Engineer: The target is the tRNA threonylcarbamoyladenosine biosynthesis protein TsaE from Legionellales.

Target sequence: MNNIKIDLPCVQECERWAEKFASVLPNQAILTFKGEIGVGKTTFIRAMLRAKGVVGSIKSPTFALVETYNISSGSIHHFDLYRIADEQELELIGFRDYFVDSICCIEWPEKAPNYLLYTDIQFMFTLGEKGARRMIAHAFTERGFIILAHLVN

Starting minibinder: MKDLTPKEFKKWVKEEFKEAIEEFEEGKPKEPVEKVVIFKGKEYTVILDFDLEANKKTLQLIPNN

Here is the predicted structure of the unmutated complex.
């Protein structure tokens, strides 16, 4: 199975799916999140972080490029690429090295076209009628396929 | 201020922030640490911030132009 279509009629369903996804994630995965501003990408990612054991208030400073969370099972990196000016900033921080032995959640991956080949699962969020969201999860690698297989069982 | 390659930048961050990261990993409260770097002829302010409750490090990269 290489894609799953999930209806998200409310934030509670978004949070439930994020928790379910977190429960099947291995300690290494490259996850990208596409969709317009305000469609629910950050809400989904933060629910996953809480389900993986992040405690306390999950807040970001203005202009954060990456937030790294250390949990008992490893590291999770949350990238928001909305504000980068060019890929030079990603080259500077060694962006590809974050992909090793960690879970990476990357918002606005289209800002980093030369790094898209590393994606295990791409999530596409769209708005539907009456504010409902739809999420399509598309696997690109064997790791991604296994994750999605576990998610639907 | 020296212009750094990506590999040199990774080493520089590791060395410049080493003490702060070690103190954070030991569970000590740590204030934000700010350093300036030049990369490919452009100056950046690099800020590393710490949140012990969330066990989180936050990296910001601010172009200085």
């Amino acid at each position: 199975m290489n894609n799953i279509k999930i209806d998200l009629p409310c934030v509670q369903e978004c949070e439930r799916w994020a928790e379910k996804f977190a429960s099947v994630l291995p300690n290494q995965a490259i996850l990208t999140f596409k969709g317009e501003i305000g469609v629910g990408k950050t809400t989904f990612i933060r629910a996953m972080l809480r389900a993986k054991g992040v405690v306390g208030s999950i807040k970001s400073p203005t202009f954060a490029l990456v937030e790294t969370y250390n949990i008992s099972s490893g590291s999770i990196h949350h990238f928001d690429l909305y504000r980068i000016a060019d890929e030079q900033e990603l080259e500077l921080i060694g962006f590809r090295d974050y992909f090793v032995d960690s879970i990476c959640c990357i918002e606005w991956p289209e800002k980093a076209p030369n790094y898209l080949l590393y994606t295990d699962i791409q999530f596409m969020f769209t708005l539907g009628e009456k504010g409902a969201r739809r999420m399509i999860a598309h696997a690109f690698t064997e790791r991604g396929f296994i994750i999605l297989a576990h998610l639907v069982n | 201020m020296k212009d750094l390659t990506p590999k040199e930048f990774k080493k520089w961050v590791k060395e410049e922030f080493k003490e702060a990261i070690e103190e954070f990993e030991e569970g000590k409260p740590k204030e934000p640490v700010e350093k300036v770097v030049i990369f490919k002829g452009k100056e950046y302010t690099v800020i590393l911030d710490f949140d012990l409750e969330a066990n989180k490090k936050t990296l910001q990269l601010i172009p200085n132009n």

Analyst: All structures and outcomes here are computed predictions, with no experimental confirmation.

Engineer: How is the binder with Lys57→Tyr/Thr58→Asn predicted to bind compared with the starting design, our reference?

Analyst: Far more weakly. In the binder's third strand, Lys57 pairs its backbone with target Thr68, and Thr58 rests against target Pro61 and Glu67. The variant has no reliable placement, and neither swap can be singled out.

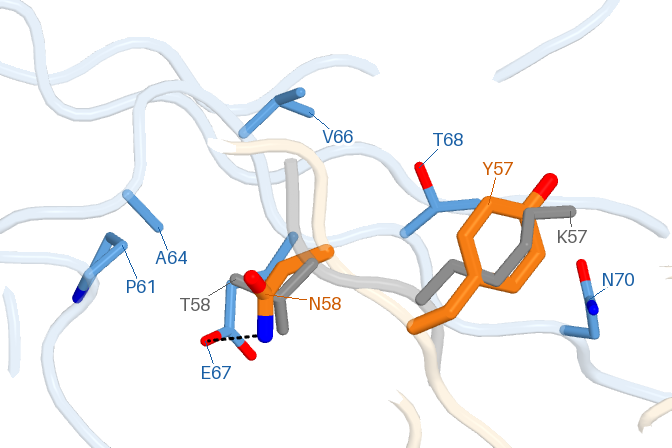
Lys57→Tyr/Thr58→Asn near target Pro61, Glu67 and Thr68, with old side chains gray, new ones orange and target residues blue. Only one of the repeated predictions is pictured each time, with dashes for its possible hydrogen bonds; the description keeps to bonds found in a majority of the models.

Engineer: If Leu59→Glu were the only difference, would predicted binding remain the same?

Analyst: No, it would decrease, and the docking becomes uncertain. Binder Leu59 pairs its backbone with target Leu65 and Val66 while its side chain meets Val66 and Ile93. Burying a charge against those greasy residues is probably costly.

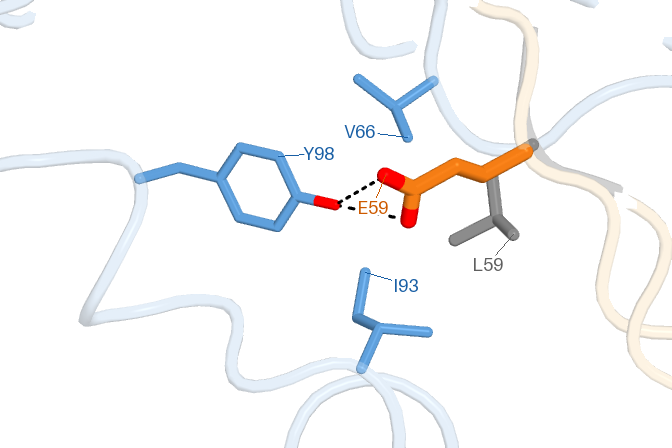
Leu59→Glu near target Val66, Ile93 and Tyr98.

Engineer: Does the Gln60→Asn design lose predicted affinity?

Analyst: No, it is about preserved. Binder Gln60 only grazes the target. Asn hydrogen-bonds to the backbone of target Phe63 and touches Ala64, with no clear benefit, so Gln stays.

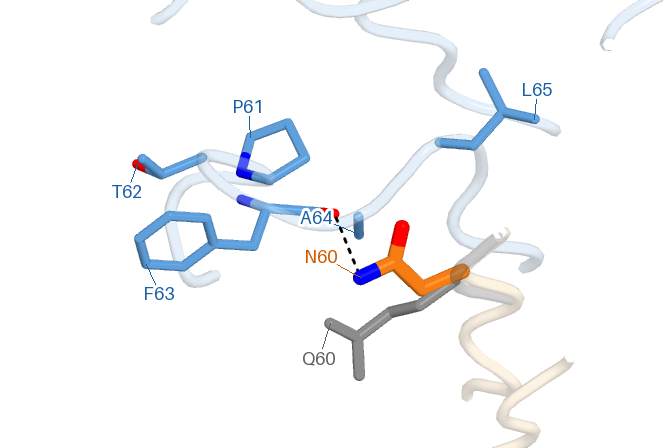
Gln60→Asn near target Phe63 and Ala64.

Engineer: True or false: Phe39→Tyr/Gln60→Tyr would cost some predicted binding.

Analyst: False; it gains binding and becomes the reference. In the binder's first strand, Tyr39 keeps Phe's contacts with target Gln88, Glu91 and Leu92 and adds a hydrogen bond to Glu91. Tyr60 settles against target Phe63 and Ala64, and binder Leu61 now reaches target Leu65. Either the new hydroxyl or the new ring could be responsible.

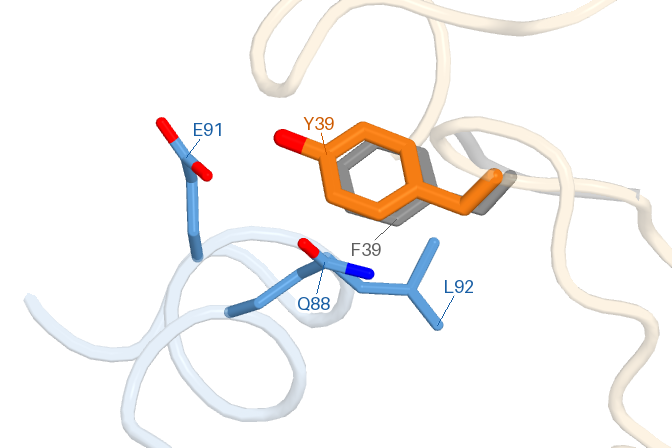
Phe39→Tyr near target Gln88, Glu91 and Leu92.

Engineer: Might Tyr44→Phe/Glu53→Gln be expected to bind more poorly?

Analyst: Yes, poorer binding is expected. In the binder's second strand, Phe44 retains Tyr's contacts with target Glu89 and Leu92, but loop residue 53 slips off target Gly56, and binder Tyr39 loses target Gln88. The missing hydroxyl may matter, though the swaps are not separated.

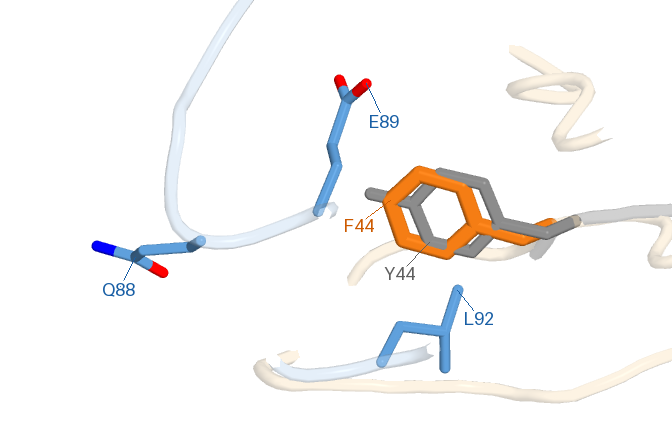
Tyr44→Phe near target Gln88, Glu89 and Leu92.

Engineer: What is the expected affinity change for Ala54→Thr/Leu59→Phe?

Analyst: A decrease. Thr54 brings the binder's loop against target Val54, Gly56 and Tyr69, and Phe59 keeps Leu's partners. However, binder Lys10 and Asn55 lose packing against target Asp97 and Asn70, respectively. The added bulk at either site may shift the fit.

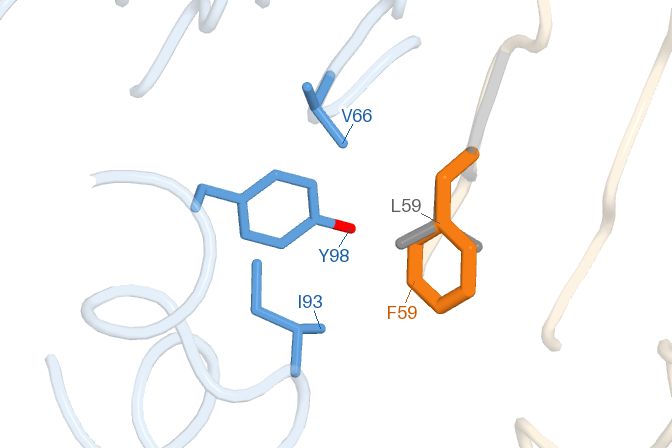
Leu59→Phe near target Val66, Ile93 and Tyr98.

Engineer: How does modelled binding for Ala54→Asp/Tyr60→Glu compare with the reference?

Analyst: It is much weaker, with no dependable docking. Binder Ala54 only brushes the target, whereas Tyr60 lies against target Phe63 and Ala64. Trading that ring for a charge plausibly hurts, though Asp54 may contribute too.

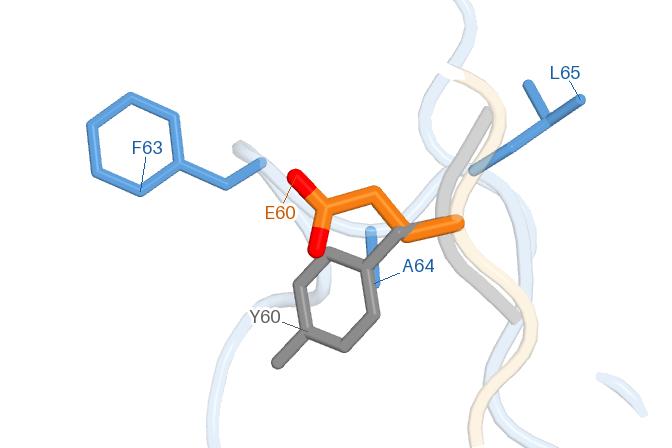
Tyr60→Glu near target Phe63, Ala64 and Leu65.

Engineer: With Lys57→Asn alone, would predicted binding stay the same?

Analyst: No, it would fall. The backbone pairing with target Thr68 survives, and binder Thr58 gains target Ala64. But binder Lys10 loses its salt bridge to target Asp97, and binder Tyr39 and Lys40 leave target Gln88, suggesting a wider shift in seating.

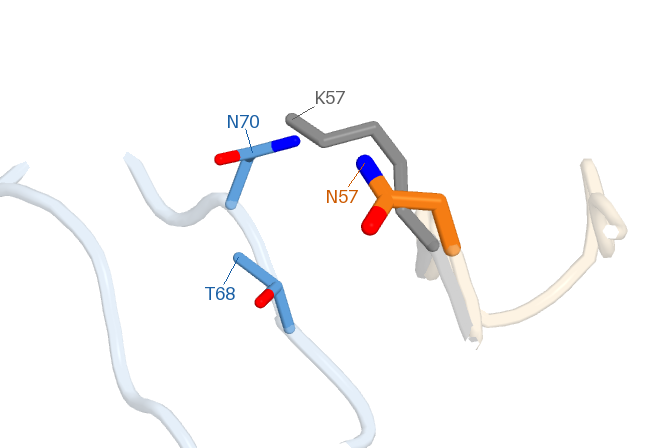
Lys57→Asn near target Thr68 and Asn70.

Engineer: Does Glu53→Thr lose affinity in the predictions?

Analyst: No, affinity is roughly preserved. Binder Glu53 rests on target Gly56, while Thr merely skims Val55 and Gly56, so this loop contact seems dispensable. The reference is unchanged.

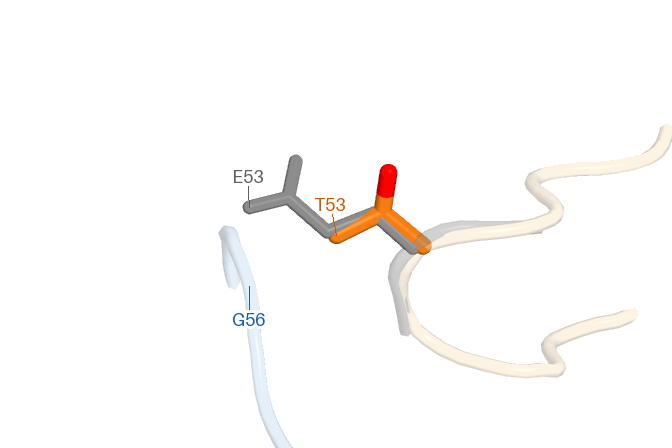
Glu53→Thr near target Gly56.

Engineer: True or false: Ile21→Trp is predicted to cost some binding.

Analyst: False; binding improves, making this the reference. Neither side chain at this site in the binder's helix steadily touches the target. Elsewhere, binder Pro6 gains target Leu92, while binder Lys10, Tyr44 and Lys56 lose some packing. The contacts don't explain the gain, which may arise within the binder's fold.

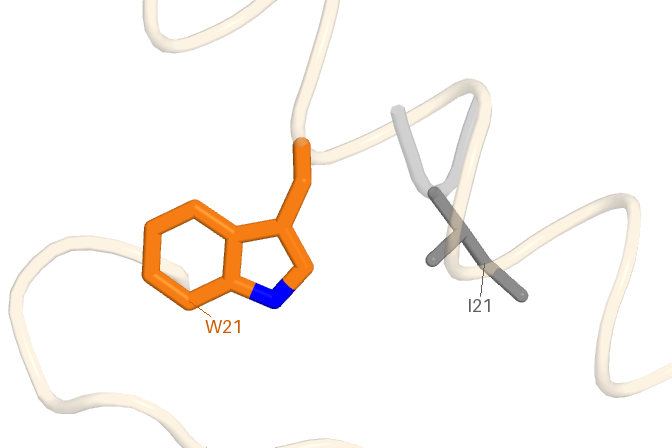
Ile21→Trp, with the old binder laid onto the new pose and no target residue close enough to draw.

Engineer: Might Lys57→Gln be expected to bind more poorly?

Analyst: Yes, far poorer binding is expected. Gln keeps Lys's backbone pairing and packing with target Thr68. Despite some gains elsewhere, the binder's helix loosens: Pro6 leaves target Glu91 and Leu92, and Phe9 leaves target Ile93. Lysine's length or charge may help seat the binder.

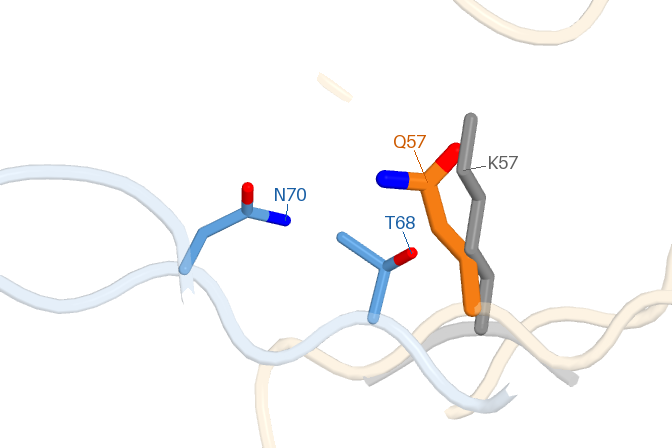
Lys57→Gln near target Thr68 and Asn70.

Engineer: What affinity change is expected for Lys30→Val/Ile38→Leu?

Analyst: An increase, and both swaps enter the reference. Binder position 30 is in a loop and 38 in the first strand. Neither holds a steady target contact before or after, so the interface offers no explanation.

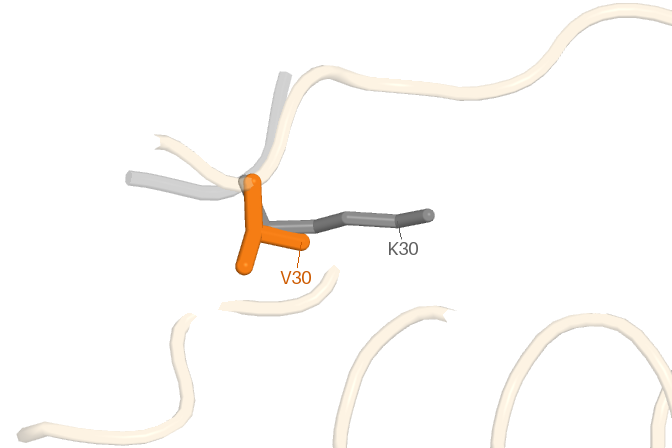
Lys30→Val, with no target residue close enough to draw.

Engineer: Describe the predicted binding of Tyr39→Leu against the reference.

Analyst: It binds far more weakly. Leu keeps only target Leu92, giving up Gln88 and the hydrogen bond to Glu91. Binder Tyr44 also loses target Gln88 and Glu89, and gains along the third strand don't compensate. An aromatic ring seems needed to span this patch.

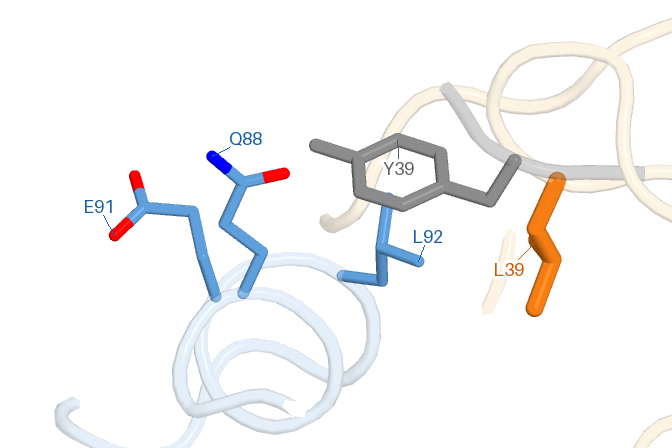
Tyr39→Leu near target Gln88, Glu91 and Leu92.

Engineer: If Val37→Phe/Lys57→Gln were the only difference, would computed binding hold steady?

Analyst: No, it would drop sharply. Binder Phe37 sits against target Leu92, which Val only grazed, and Gln57 adds a hydrogen bond to target Asn70. Yet binder Tyr39 loses packing with target Gln88 and Glu91, and binder Lys40 loses its salt bridge to Glu91. Gln57 was already damaging alone, so Phe37's own effect is unclear.

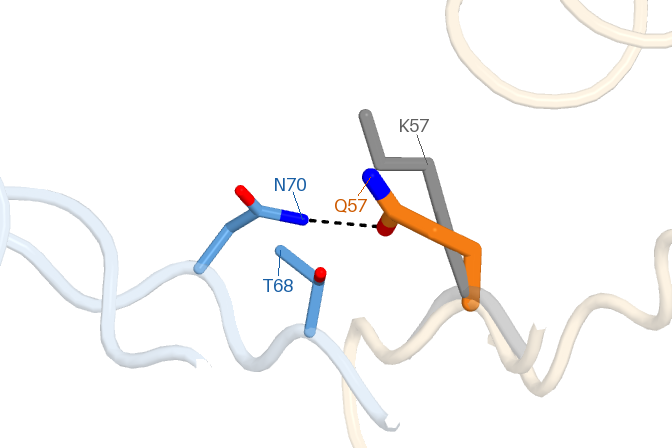
Lys57→Gln near target Thr68 and Asn70.

Engineer: Does Lys56→Arg/Thr58→Ser lose predicted affinity?

Analyst: No, it is about preserved, and the reference stays. Binder Arg56 keeps target Tyr69 and adds a salt bridge to Glu67 and a hydrogen bond to Ser57's backbone. Binder Ser58 hydrogen-bonds to target Glu67, which Thr simply touched. Binder Leu59 loses target Ile93, perhaps offsetting those polar gains.

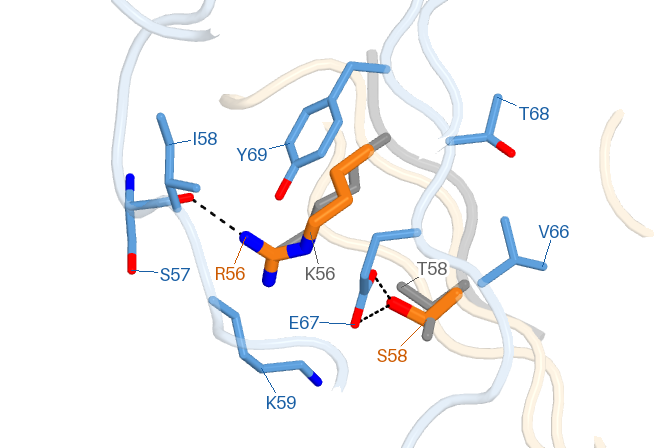
Lys56→Arg/Thr58→Ser near target Ser57, Glu67 and Tyr69.

Engineer: True or false: Asn55→Trp/Leu59→Lys would cost modelled binding.

Analyst: True, a great deal is lost, and the placement is unreliable. Binder Asn55 pairs with target Asn70, while Leu59 nestles against target Leu65 and Ile93. A charge at 59 probably suits that patch poorly, as with Glu, but bulky Trp55 may also interfere.

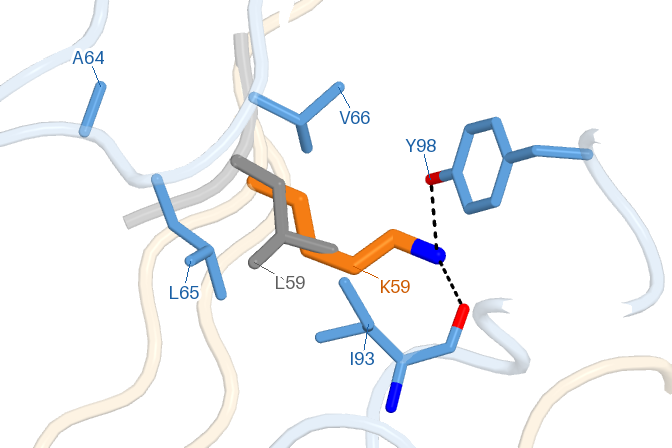
Leu59→Lys near target Leu65, Val66 and Ile93.

Engineer: Might Lys57→Gln alone be expected to bind more poorly than the present reference?

Analyst: Yes, much poorer binding is expected again. Gln keeps target Thr68 and hydrogen-bonds to Asn70, and other contacts appear, while binder Leu59 loses target Leu65. These changes hardly explain so large a drop.

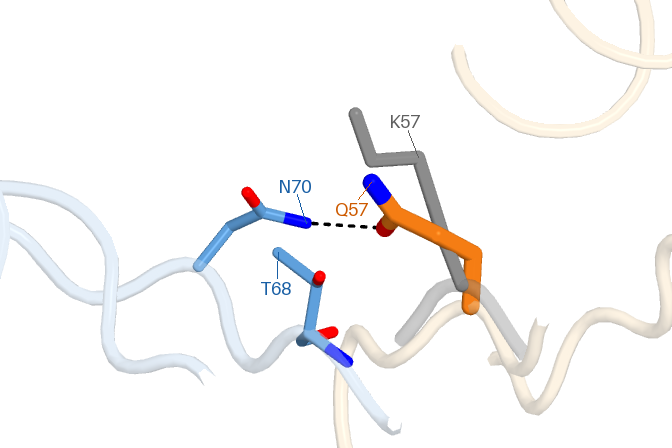
Lys57→Gln near target Thr68 and Asn70.

Engineer: What is the expected affinity change for Tyr44→Thr/Leu61→Val?

Analyst: A large decrease, with no trustworthy docking. Binder Tyr44 hydrogen-bonds to target Gln88 and touches Glu89, and binder Leu61 contacts target Leu65 and Glu89. Both replacements are shorter and may fall short of those partners.

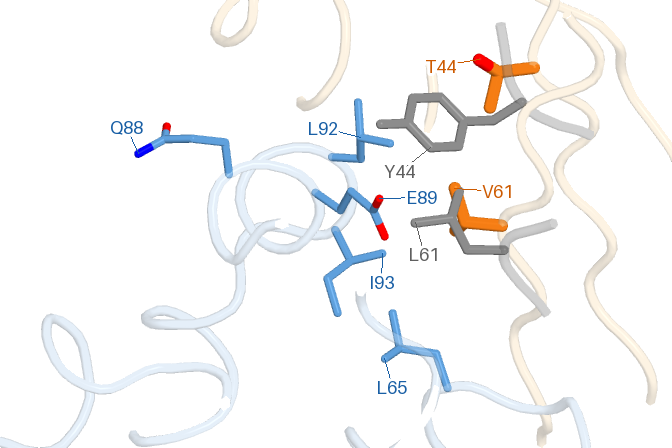
Tyr44→Thr/Leu61→Val near target Leu65, Gln88 and Glu89.

Engineer: Which design is best overall?

Analyst: The one carrying Ile21→Trp/Lys30→Val/Ile38→Leu/Phe39→Tyr/Gln60→Tyr. It is predicted to bind far better than the start, with a confidently modelled interface.

Final sequence: MKDLTPKEFKKWVKEEFKEAWEEFEEGKPVEPVEKVVLYKGKEYTVILDFDLEANKKTLYLIPNN

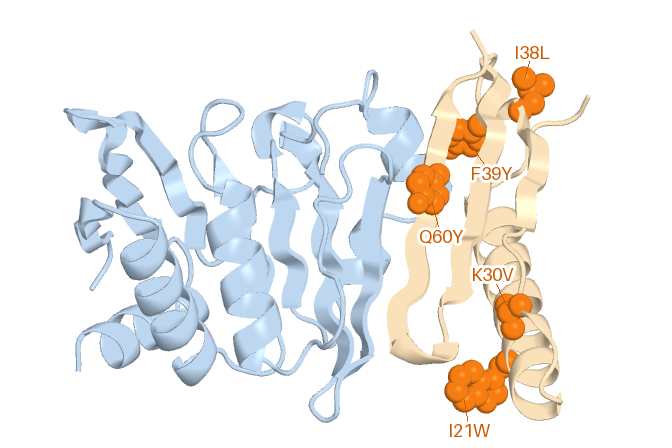
The final complex, with the target pale blue, the binder pale orange and the changed side chains as orange spheres.

Engineer: What does this target want from a binder?

Analyst: The predictions favor a strand, binder residues 55 to 61, paired with the target's strand from Leu65 to Asn70. It does best with lysine at 57 and with leucine at 59 facing target Leu65 and Ile93. Tyr60, over target Phe63 and Ala64, and Leu61 also appear useful, although their evidence comes from paired swaps.

Against the target's helix from Gln88 to Ile93, the predictions favor an aromatic at binder position 39, with Tyr able to hydrogen-bond to Glu91, and probably Tyr at 44. Binder Pro6 and Phe9 add hydrophobic cover, while Lys40 and Lys10 form salt bridges to target Glu91 and Asp97, though these four were never varied. Positions 53, 56 and 58 tolerate some polar swaps, and changes away from the interface can help.

The predictions argue against charge at 59, replacing Lys57 with Asn or Gln, and removing the ring at 39. Less certainly, they discourage Glu at 60 and shorter side chains at 44 and 61.